# Worked Problems in Binder Design: A Two-Helix Minibinder Against Holo-[acyl-carrier-protein] Synthase

The target is a bacterial holo-[acyl-carrier-protein] synthase, the enzyme that attaches the phosphopantetheine arm to acyl carrier protein. Every structure and every outcome below is a computed prediction, judged at the binding interface; none is a laboratory measurement.

Target sequence: MRIIGLGTDIVEISRIKAVLEKFSGRFHDRVYTEMELMLGESKSGHIAYYAGRWAAKEAAAKALGCGIGENCAFTDIEILNDDNGRPILTFSGAAAKFAESLNVSEVKLSISHENHYAVATVIICGEDN

Starting design, a 63-residue minibinder: QFYYGMSFKNREELYEQIREDFDELYSILKKMLENDPFYNEEILIKFTRKVLSEQYKPYLEKQ

Modelled complex:
């Protein structure tokens, strides 16, 4: 097991709030998956939820070594929860193909927030053959 | 769910709103992304444009 990459990102929650309030559905659809949007509707602190997922997606793209772009769109990264409420990150589309080319086998994610900021850290692990 | 509806008196008013929205959205996204070591302004411009094109597409098609 090797660490392929590490990424962290911090975002000001008020910036996410501003975008969501003015550009709502169109921004949502370009950043969040359908399942993330459905899960977010049930959250009482939904702005912080979306800010945390933004930070997590940025951190994941950094950990992959490509950033958000042609190899990794925001919607190629999905963060849902396990039965214990822990965030679980998976790749799809172009990002899954890119991760596969790096022999990614495991992704670790942690998200935290307070009143003003959300922060996420992603560690991408793989098998080296 | 918040419904975002707009009406425009003419095409010039529509394009002015698009320009204002581009500047605002781009500015906010840049602040969130500019210190990213993978930051790419062309990708940010393309992303900003995609968000706005979907937002205004119904109004452009009605004209």
């Amino acid at each position: 097991m090797r660490i392929i990459g590490l990424g962290t990102d911090i975002v000001e929650i008020s910036r996410i709030k501003a975008v969501l309030e003015k550009f709502s559905g169109r921004f949502h659809d370009r950043v969040y998956t359908e399942m993330e949007l459905m899960l977010g509707e049930s959250k009482s602190g939904h702005i912080a939820y979306y800010a945390g997922r933004w930070a997590a997606k940025e951190a994941a793209a950094k950990a992959l070594g490509c950033g958000i772009g042609e190899n990794c769109a925001f919607t190629d990264i999905e963060i849902l929860n396990d039965d214990n409420g822990r965030p679980i990150l998976t790749f799809s589309g172009a990002a899954a193909k890119f991760a596969e080319s790096l022999n990614v086998s495991e992704v670790k994610l942690s998200i935290s927030h307070e009143n003003h900021y959300a922060v996420a850290t992603v560690i991408i692990c793989g098998e080296d053959n | 769910q918040f419904y975002y509806g707009m009406s425009f008196k003419n095409r010039e008013e529509l394009y002015e709103q698009i320009r204002e929205d581009f500047d605002e959205l781009y500015s906010i996204l840049k602040k969130m992304l500019e210190n990213d070591p993978f930051y790419n302004e062309e990708i940010l411009i393309k992303f900003t444009r995609k968000v706005l094109s979907e937002q205004y597409k119904p109004y452009l098609e009605k004209q």

The binder lays two helices, joined by a loop, across a mostly helical face of the target. In the modelled complex, helix 1 sets L25, I28, L29, M32 and L33 against a greasy strip that includes the target's V19, F23, F27 and W54. Its D21 and E24 form salt bridges with the target's K22. In the connecting loop, F38 packs on the target's K62, G65, C66 and G67. Helix 2 brings I43 to the target's G69, F47 to F27, R30, V31 and F74, and V51 to R26 and R30.

Each variant is compared with the incumbent, the best design so far. The starting design is the first incumbent.

## 1. I43Y

Problem: Position 43 lies near the start of helix 2. What happens when its isoleucine becomes tyrosine?

Solution: Predicted affinity is much higher, and the variant becomes the incumbent. I43 packs only on the target's G69, whereas Y43 reaches I68, G69 and E70. The likely reason is size: the larger aromatic side chain covers more of this target loop.

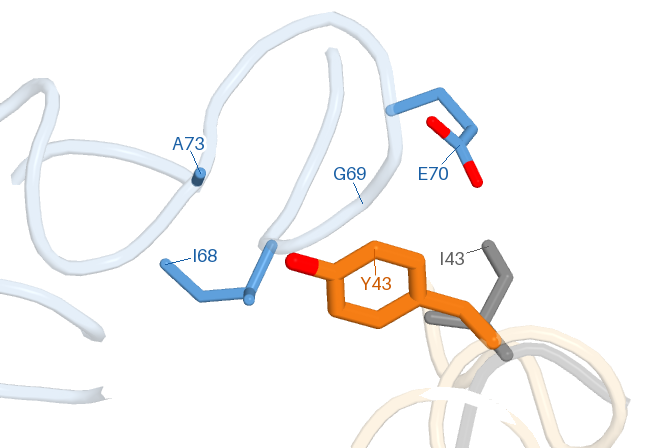
Close-up of I43Y with the target's I68, G69, E70 and A73; the old side chain is gray, the new one orange and the target's residues blue. The close-ups each come from a single predicted structure, whose polar contacts are dashed; the discussion ignores those that don't recur across predictions.

## 2. L25Y

Problem: L25 sits in helix 1, on the side facing the target. Can tyrosine take its place?

Solution: The mutation is predicted to be severely damaging, so the incumbent stays. L25 packs on the target's V19 and F23. With Y25 the model no longer settles on a dependable bound arrangement, so there are no new contacts to read. Probably the bulkier, partly polar side chain does not suit a spot that leucine fills well.

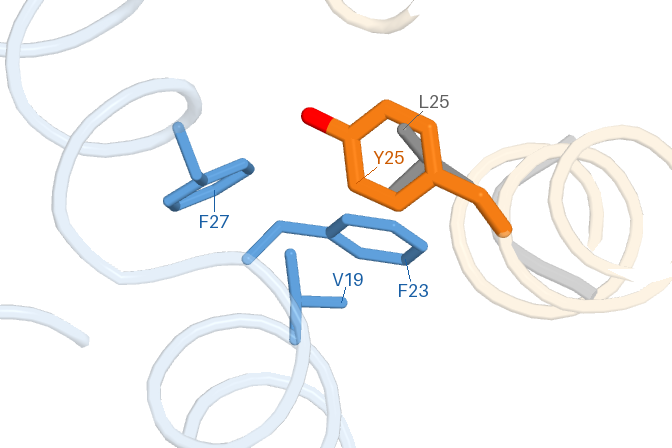
Close-up of L25Y with the target's V19, F23 and F27.

## 3. Y4L, F38W, Y43M and V51W

Problem: This variant carries four mutations: Y4L in the N-terminal segment, F38W in the connecting loop, and Y43M and V51W in helix 2. How does the set fare?

Solution: The modelled interface deteriorates badly, and the incumbent is kept. There, Y4 has no steady contact with the target, F38 packs on K62, G65, C66 and G67, Y43 covers I68, G69 and E70, and V51 lies against R26, F27 and R30. No trustworthy pose replaces these contacts. The added bulk of two tryptophans may be hard to fit, but the four mutations cannot be told apart here.

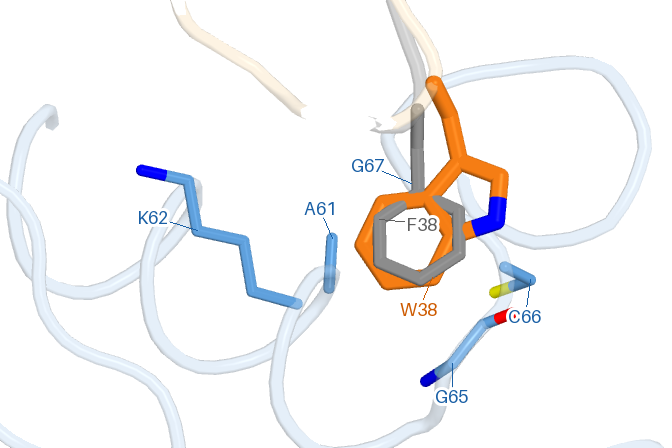
Close-up of F38W with the target's A61, K62, G65, C66 and G67.

## 4. Y4E, F38Y, Y43N and V51I

Problem: The same four positions change again, now to glutamate, tyrosine, asparagine and isoleucine. Do these replacements suit the target better?

Solution: Predicted affinity is lower, though the drop is not among the largest, and the incumbent stays. E4 touches nothing steadily, as Y4 did before it. Y38 keeps all of F38's contacts and its side chain adds a hydrogen bond to the backbone of the target's G65. I51 also keeps its predecessor's contacts. The visible losses are at N43, which only grazes I68 and G69 and no longer meets E70, and at the unchanged F47, which loses the target's F27. Asparagine's small size may explain the thinner contact at 43, but the mutations came together.

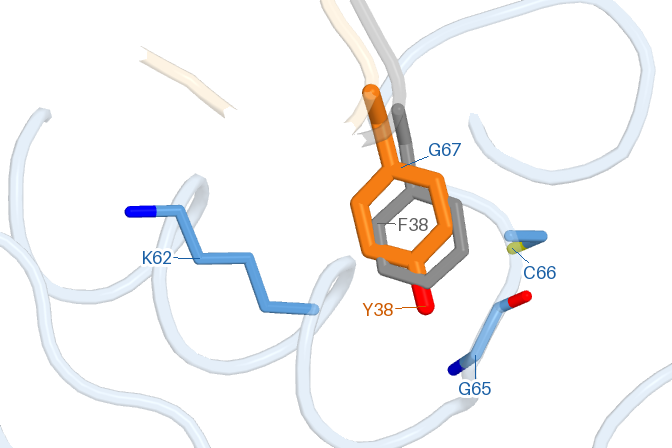
Close-up of F38Y with the target's K62, G65, C66 and G67.

## 5. K31E, L33Y, E54L and Q55L

Problem: Two mutations fall in helix 1, K31E and L33Y, and two in helix 2, E54L and Q55L. What is their joint effect?

Solution: The combination is predicted to be strongly damaging, and the incumbent remains. In it, K31 packs on the target's R15 despite the like charges, L33 lies against W54 and E58, E54 forms a salt bridge with R30, and Q55 packs on R26. The variant gives no reliable pose to compare. One plausible cost is the salt bridge, which an uncharged leucine at 54 cannot make; the shares of the other mutations are unknown.

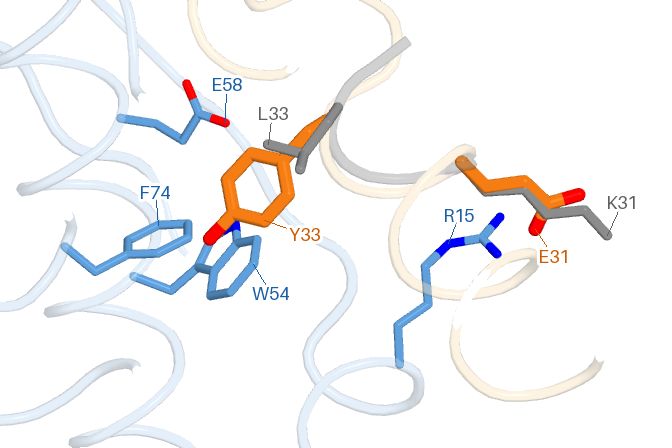
Close-up of L33Y and K31E, laid onto the earlier design's pose, with the target's R15, W54, E58 and F74.

## 6. Y4F, I28E, D36E and F47Y

Problem: Here Y4F alters the N-terminal segment, I28E helix 1, D36E the connecting loop and F47Y helix 2. Does the interface hold?

Solution: It does not: predicted affinity is much lower, and the incumbent stays. I28 packs on the target's R15 and V19. D36 forms a salt bridge with K62 while sitting near the like-charged D9 and E58, and F47 packs on F27, R30, V31 and F74. Y4 has no steady contact to lose. The variant's own pose is too uncertain to interpret. I28E probably contributes, since it puts a charge against the greasy V19, but no single mutation is isolated.

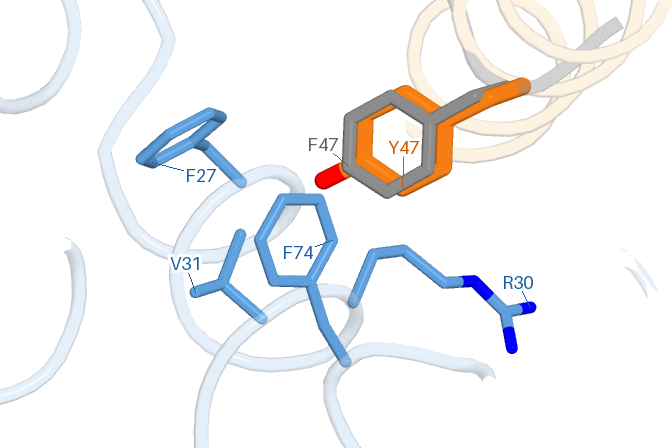
Close-up of F47Y with the target's F27, R30, V31 and F74.

## 7. F2N, Y3R, E54D and Q55I

Problem: F2N and Y3R sit near the N-terminus, E54D and Q55I toward the end of helix 2. What do they do together?

Solution: The set is predicted to be advantageous, and this variant becomes the incumbent. Neither N2 nor R3 makes steady contact with the target, and the residues they replace made none either. D54 keeps the salt bridge with the target's R30 and also packs on R26. I55 packs on R26, just as Q55 did. Keeping the negative charge at 54 fits the positive surface there, but the contacts explain the gain only in part and do not show which mutation supplies it.

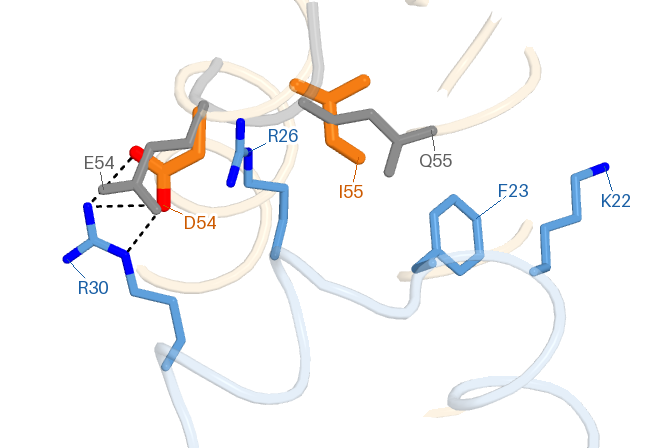
Close-up of E54D and Q55I with the target's K22, F23, R26 and R30.

## 8. D21S and F38M

Problem: D21S lies early in helix 1, and F38M in the connecting loop. Can the binder accept both?

Solution: Predicted affinity falls steeply, so the incumbent is unchanged. There, D21 packs on the target's F23, and F38 on K62, G65, C66 and G67. The variant yields no dependable pose. Methionine lacks the aromatic ring that F38 lays on this loop, which may matter, though the serine at 21 could be equally responsible.

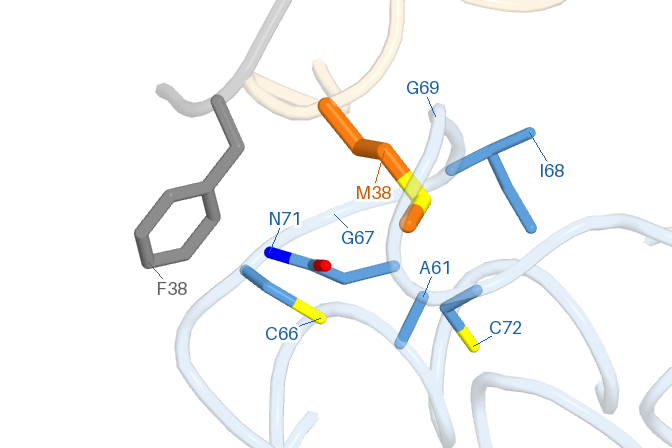
Close-up of F38M, laid onto the earlier design's pose, with the target's A61, C66, G67, I68, G69, N71 and C72.

## 9. E24H and M32G

Problem: Both mutations are in helix 1, one replacing an acidic residue and the other a long, greasy one. What follows?

Solution: The modelled interface deteriorates sharply, and the incumbent stays. This time the contacts can be followed. H24 still packs on the target's K22 but loses E24's salt bridge with it. M32 packs on V11, R15, I16 and W54, while G32 has only a marginal touch on R15. Nearby, K31 lets go of R15 and L33 of W54, and K46 in helix 2 loses its salt bridge with E70. The backbone of I28 gains a hydrogen bond to R15. Glycine has no side chain to fill the space M32 leaves, a likely contributor, although E24H is not separated from it.

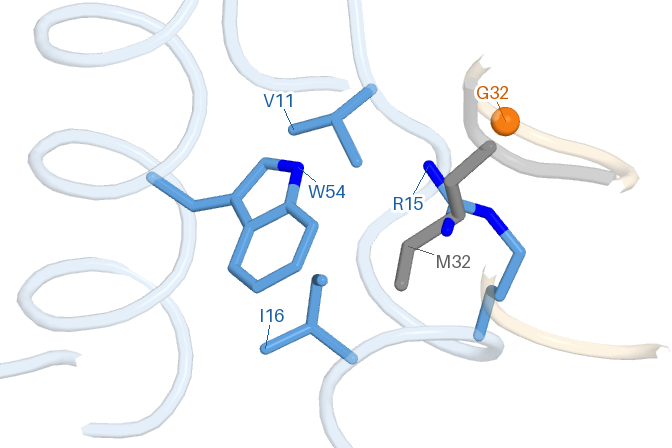
Close-up of M32G with the target's V11, R15, I16 and W54.

## 10. L25M, L33E, D36E and F38L

Problem: L25M and L33E change helix 1, while D36E and F38L change the loop after it. How is this variant predicted to bind?

Solution: Much more weakly than the incumbent, which is retained. In the incumbent, L25 packs on the target's V19 and F23, L33 on W54 and E58, D36 on K62 with E58's like charge close by, and F38 on K62, G65, C66 and G67. No confident arrangement emerges for the variant. L33E would bring a negative charge toward the target's E58, a probable penalty, but the four effects remain tangled.

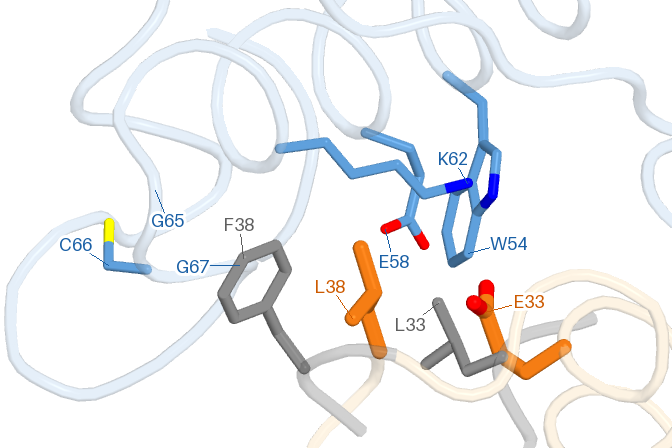
Close-up of F38L and L33E with the target's W54, E58, K62, G65, C66 and G67.

## 11. K50M

Problem: K50 is in helix 2. Does exchanging its positive charge for methionine matter?

Solution: The mutation is tolerated: predicted affinity is essentially unchanged, and the incumbent stays. K50 packs on the target's R30 despite their like charges, and M50 packs on it too. Removing the repulsion might have been expected to help, but the prediction shows no clear benefit.

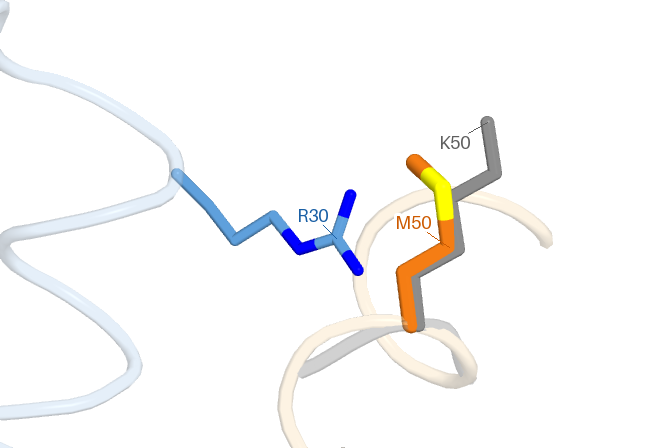
Close-up of K50M with the target's R30.

## 12. D21N, K31T, F47L and V51L

Problem: D21N and K31T fall in helix 1, F47L and V51L in helix 2. Is this milder-looking set accepted?

Solution: No, it is predicted to be highly damaging, and the incumbent holds. D21 packs on the target's F23, K31 on R15, F47 on F27, R30, V31 and F74, and V51 on R26, F27 and R30. The variant has no well-defined pose. Leucine at 47 gives up an aromatic ring that sits among the target's own aromatics, which may be part of the cost; the variant does not isolate it.

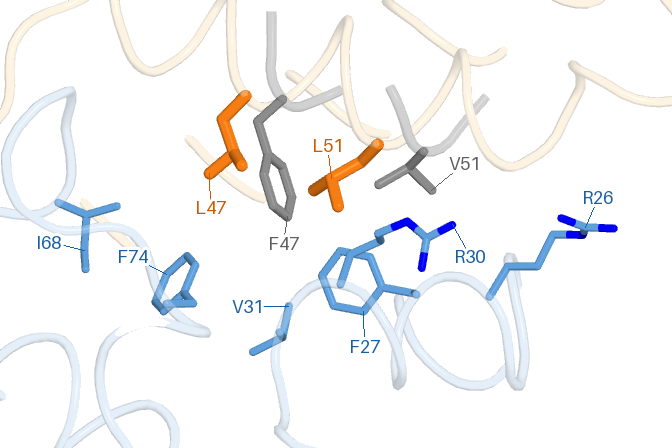
Close-up of F47L and V51L with the target's R26, F27, R30, V31, I68 and F74.

## 13. F38Y

Problem: In the connecting loop, F38Y is now tried alone. What does the added hydroxyl change?

Solution: Very little: the mutation is tolerated, with predicted affinity about the same, and the incumbent is kept. Both F38 and Y38 pack on the target's K62, G65, C66 and G67. The shared aromatic ring probably accounts for the similarity. The result also suggests that F38Y was not the main burden in the earlier four-mutation variant that carried it.

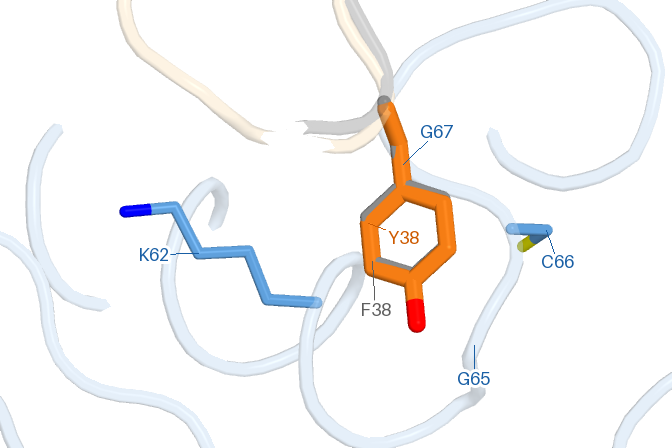
Close-up of F38Y with the target's K62, G65, C66 and G67.

## 14. L25I and D54E

Problem: L25I reshapes a greasy side chain in helix 1, and D54E lengthens an acidic one in helix 2. How do they fare as a pair?

Solution: Predicted affinity is much lower, and the incumbent stays. I25 keeps the target's F23 but loses V19. E54 still packs on R26 but loses D54's salt bridge with R30. Suspicion leans toward L25I, because an earlier incumbent carried E54 and L25Y was damaging alone. That remains an inference, since the pair is not split.

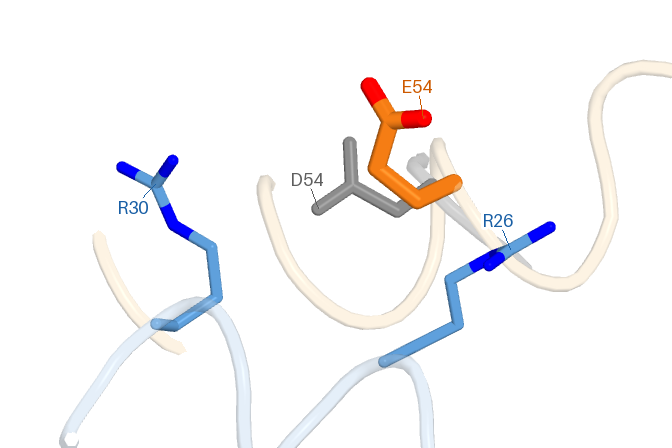
Close-up of D54E with the target's R26 and R30.

## 15. Y4L

Problem: Y4 lies in the N-terminal segment. What happens when leucine replaces it and nothing else changes?

Solution: Predicted affinity barely moves, so the mutation is tolerated and the incumbent remains. In this incumbent, Y4's side chain makes a hydrogen bond to the backbone of the target's S24. Leucine cannot make that bond, and L4 has no steady contact. The bond therefore seems to add little to the prediction.

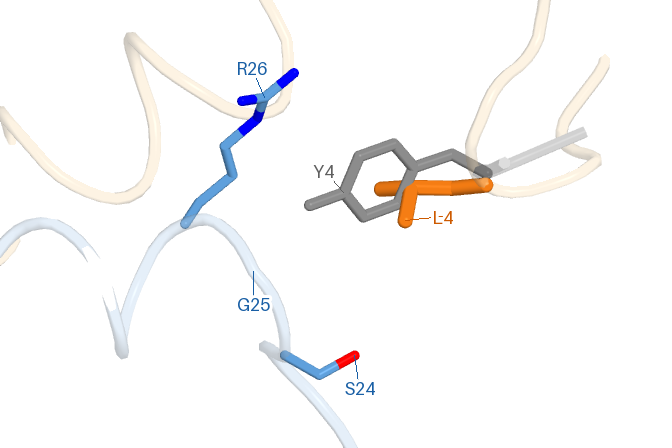
Close-up of Y4L with the target's S24, G25 and R26.

## 16. L33M and D36S

Problem: L33M is near the end of helix 1 and D36S in the loop just beyond. What does the pair do?

Solution: The modelled interface improves, and the variant becomes the incumbent. L33 packs on the target's W54 and E58; M33 keeps both and adds I68 and F74. D36 packs on K62 near the like-charged E58, whereas S36 has only a glancing contact with K62. Methionine's longer, flexible side chain plausibly explains the wider reach at 33, but the gain belongs to the pair.

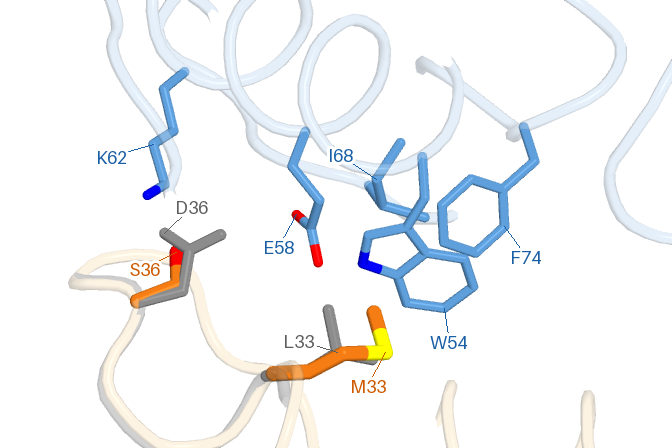
Close-up of L33M and D36S with the target's W54, E58, K62, I68 and F74.

## 17. S36W

Problem: Position 36, now serine, sits in the loop between the helices. Would tryptophan there make better use of the target?

Solution: The mutation is predicted to be severely damaging, and the incumbent stays. W36 does pack on the target's K62, which S36 hardly meets, but the neighboring F38 loses its own contact with K62. The large ring may be crowding F38. Even so, trading one contact for another does not fully explain so large a drop.

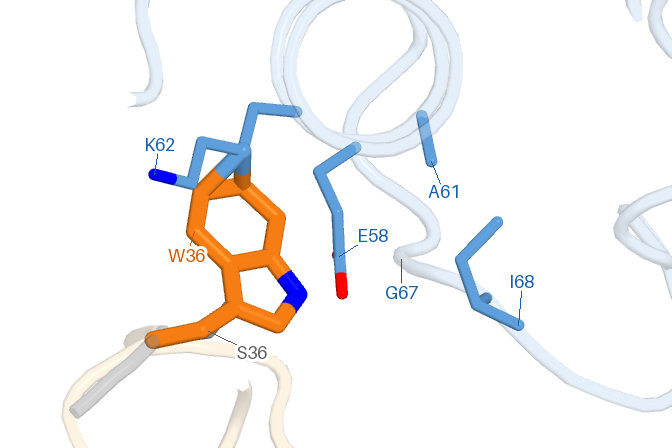
Close-up of S36W with the target's E58, A61, K62, G67 and I68.

## 18. M33Y, F38I, F47E and V51Y

Problem: M33Y is in helix 1, F38I in the connecting loop, and F47E and V51Y in helix 2. Does the interface survive all four?

Solution: Predicted affinity drops heavily, and the incumbent stands. Its M33 packs on the target's W54, E58, I68 and F74, F38 on K62, G65, C66 and G67, F47 on F27, R30 and F74, and V51 on R26, F27 and R30. The variant offers no reliable replacement contacts. F47E sets a charge where a greasy ring met the target's F27 and F74, a likely part of the cost, though not an isolated one.

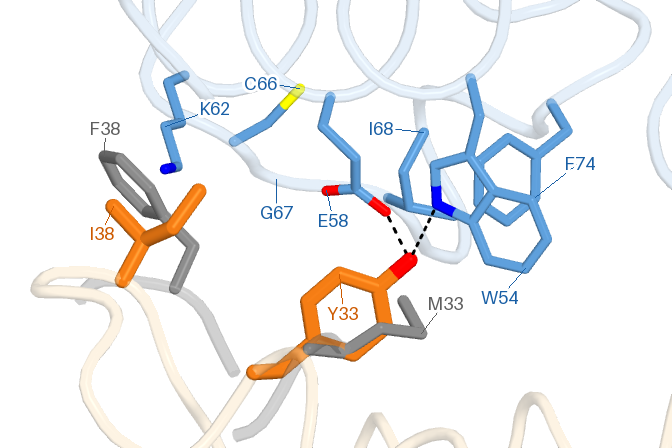
Close-up of M33Y and F38I with the target's W54, E58, K62, C66, G67, I68 and F74.

## The final design

The last incumbent, the variant with L33M and D36S, is the best design overall. It differs from the start by F2N, Y3R, L33M, D36S, I43Y, E54D and Q55I, and its predicted affinity is far higher.

Final design: QNRYGMSFKNREELYEQIREDFDELYSILKKMMENSPFYNEEYLIKFTRKVLSDIYKPYLEKQ

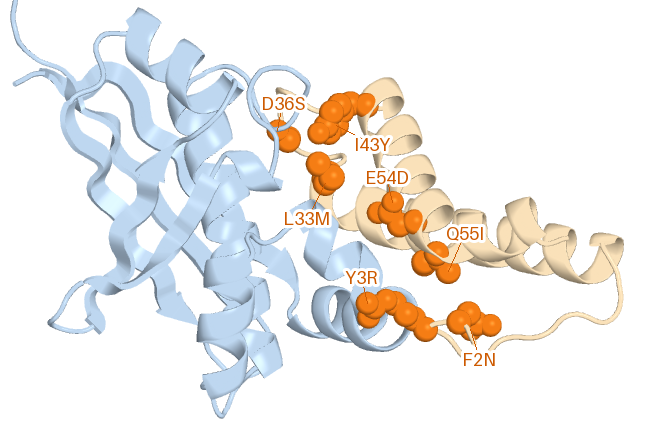
The whole final complex, with the target pale blue, the binder pale orange and the side chains that differ from the start shown as orange spheres.

## What this target wants from a binder

The predictions favor a greasy helix 1 face. Leucine at 25 is the clearest requirement: L25Y is damaging alone, and isoleucine and methionine appear only in variants that fall far behind. I28, L29 and M32 extend this face over the target's R15, V19, F27 and W54. I28E and M32G both belong to damaging combinations, so their individual costs are unproven, and L29 is never varied. At 33, methionine is favored alongside S36.

The target's loop from G65 to E70 favors aromatic side chains. Tyrosine at 43 clearly beats isoleucine on its own. At 38, phenylalanine and tyrosine perform alike, while tryptophan, methionine, leucine and isoleucine occur only in failing groups. Position 36 is best kept small, since tryptophan there is damaging alone.

On helix 2, F47 and V51 meet the target's F27 and R30. Keeping them is the cautious choice, because no replacement at either is tested alone and none appears in an improved variant.

Charge should be matched. Acidic residues at 21 and 24 suit the target's K22, an acid at 54 suits R30, and K46 suits E70. Positions 4 and 50 are more forgiving, as Y4L and K50M show. What the predictions advise against is bulk at 25 or 36 and, with less certainty, charge or missing side chains along the greasy face.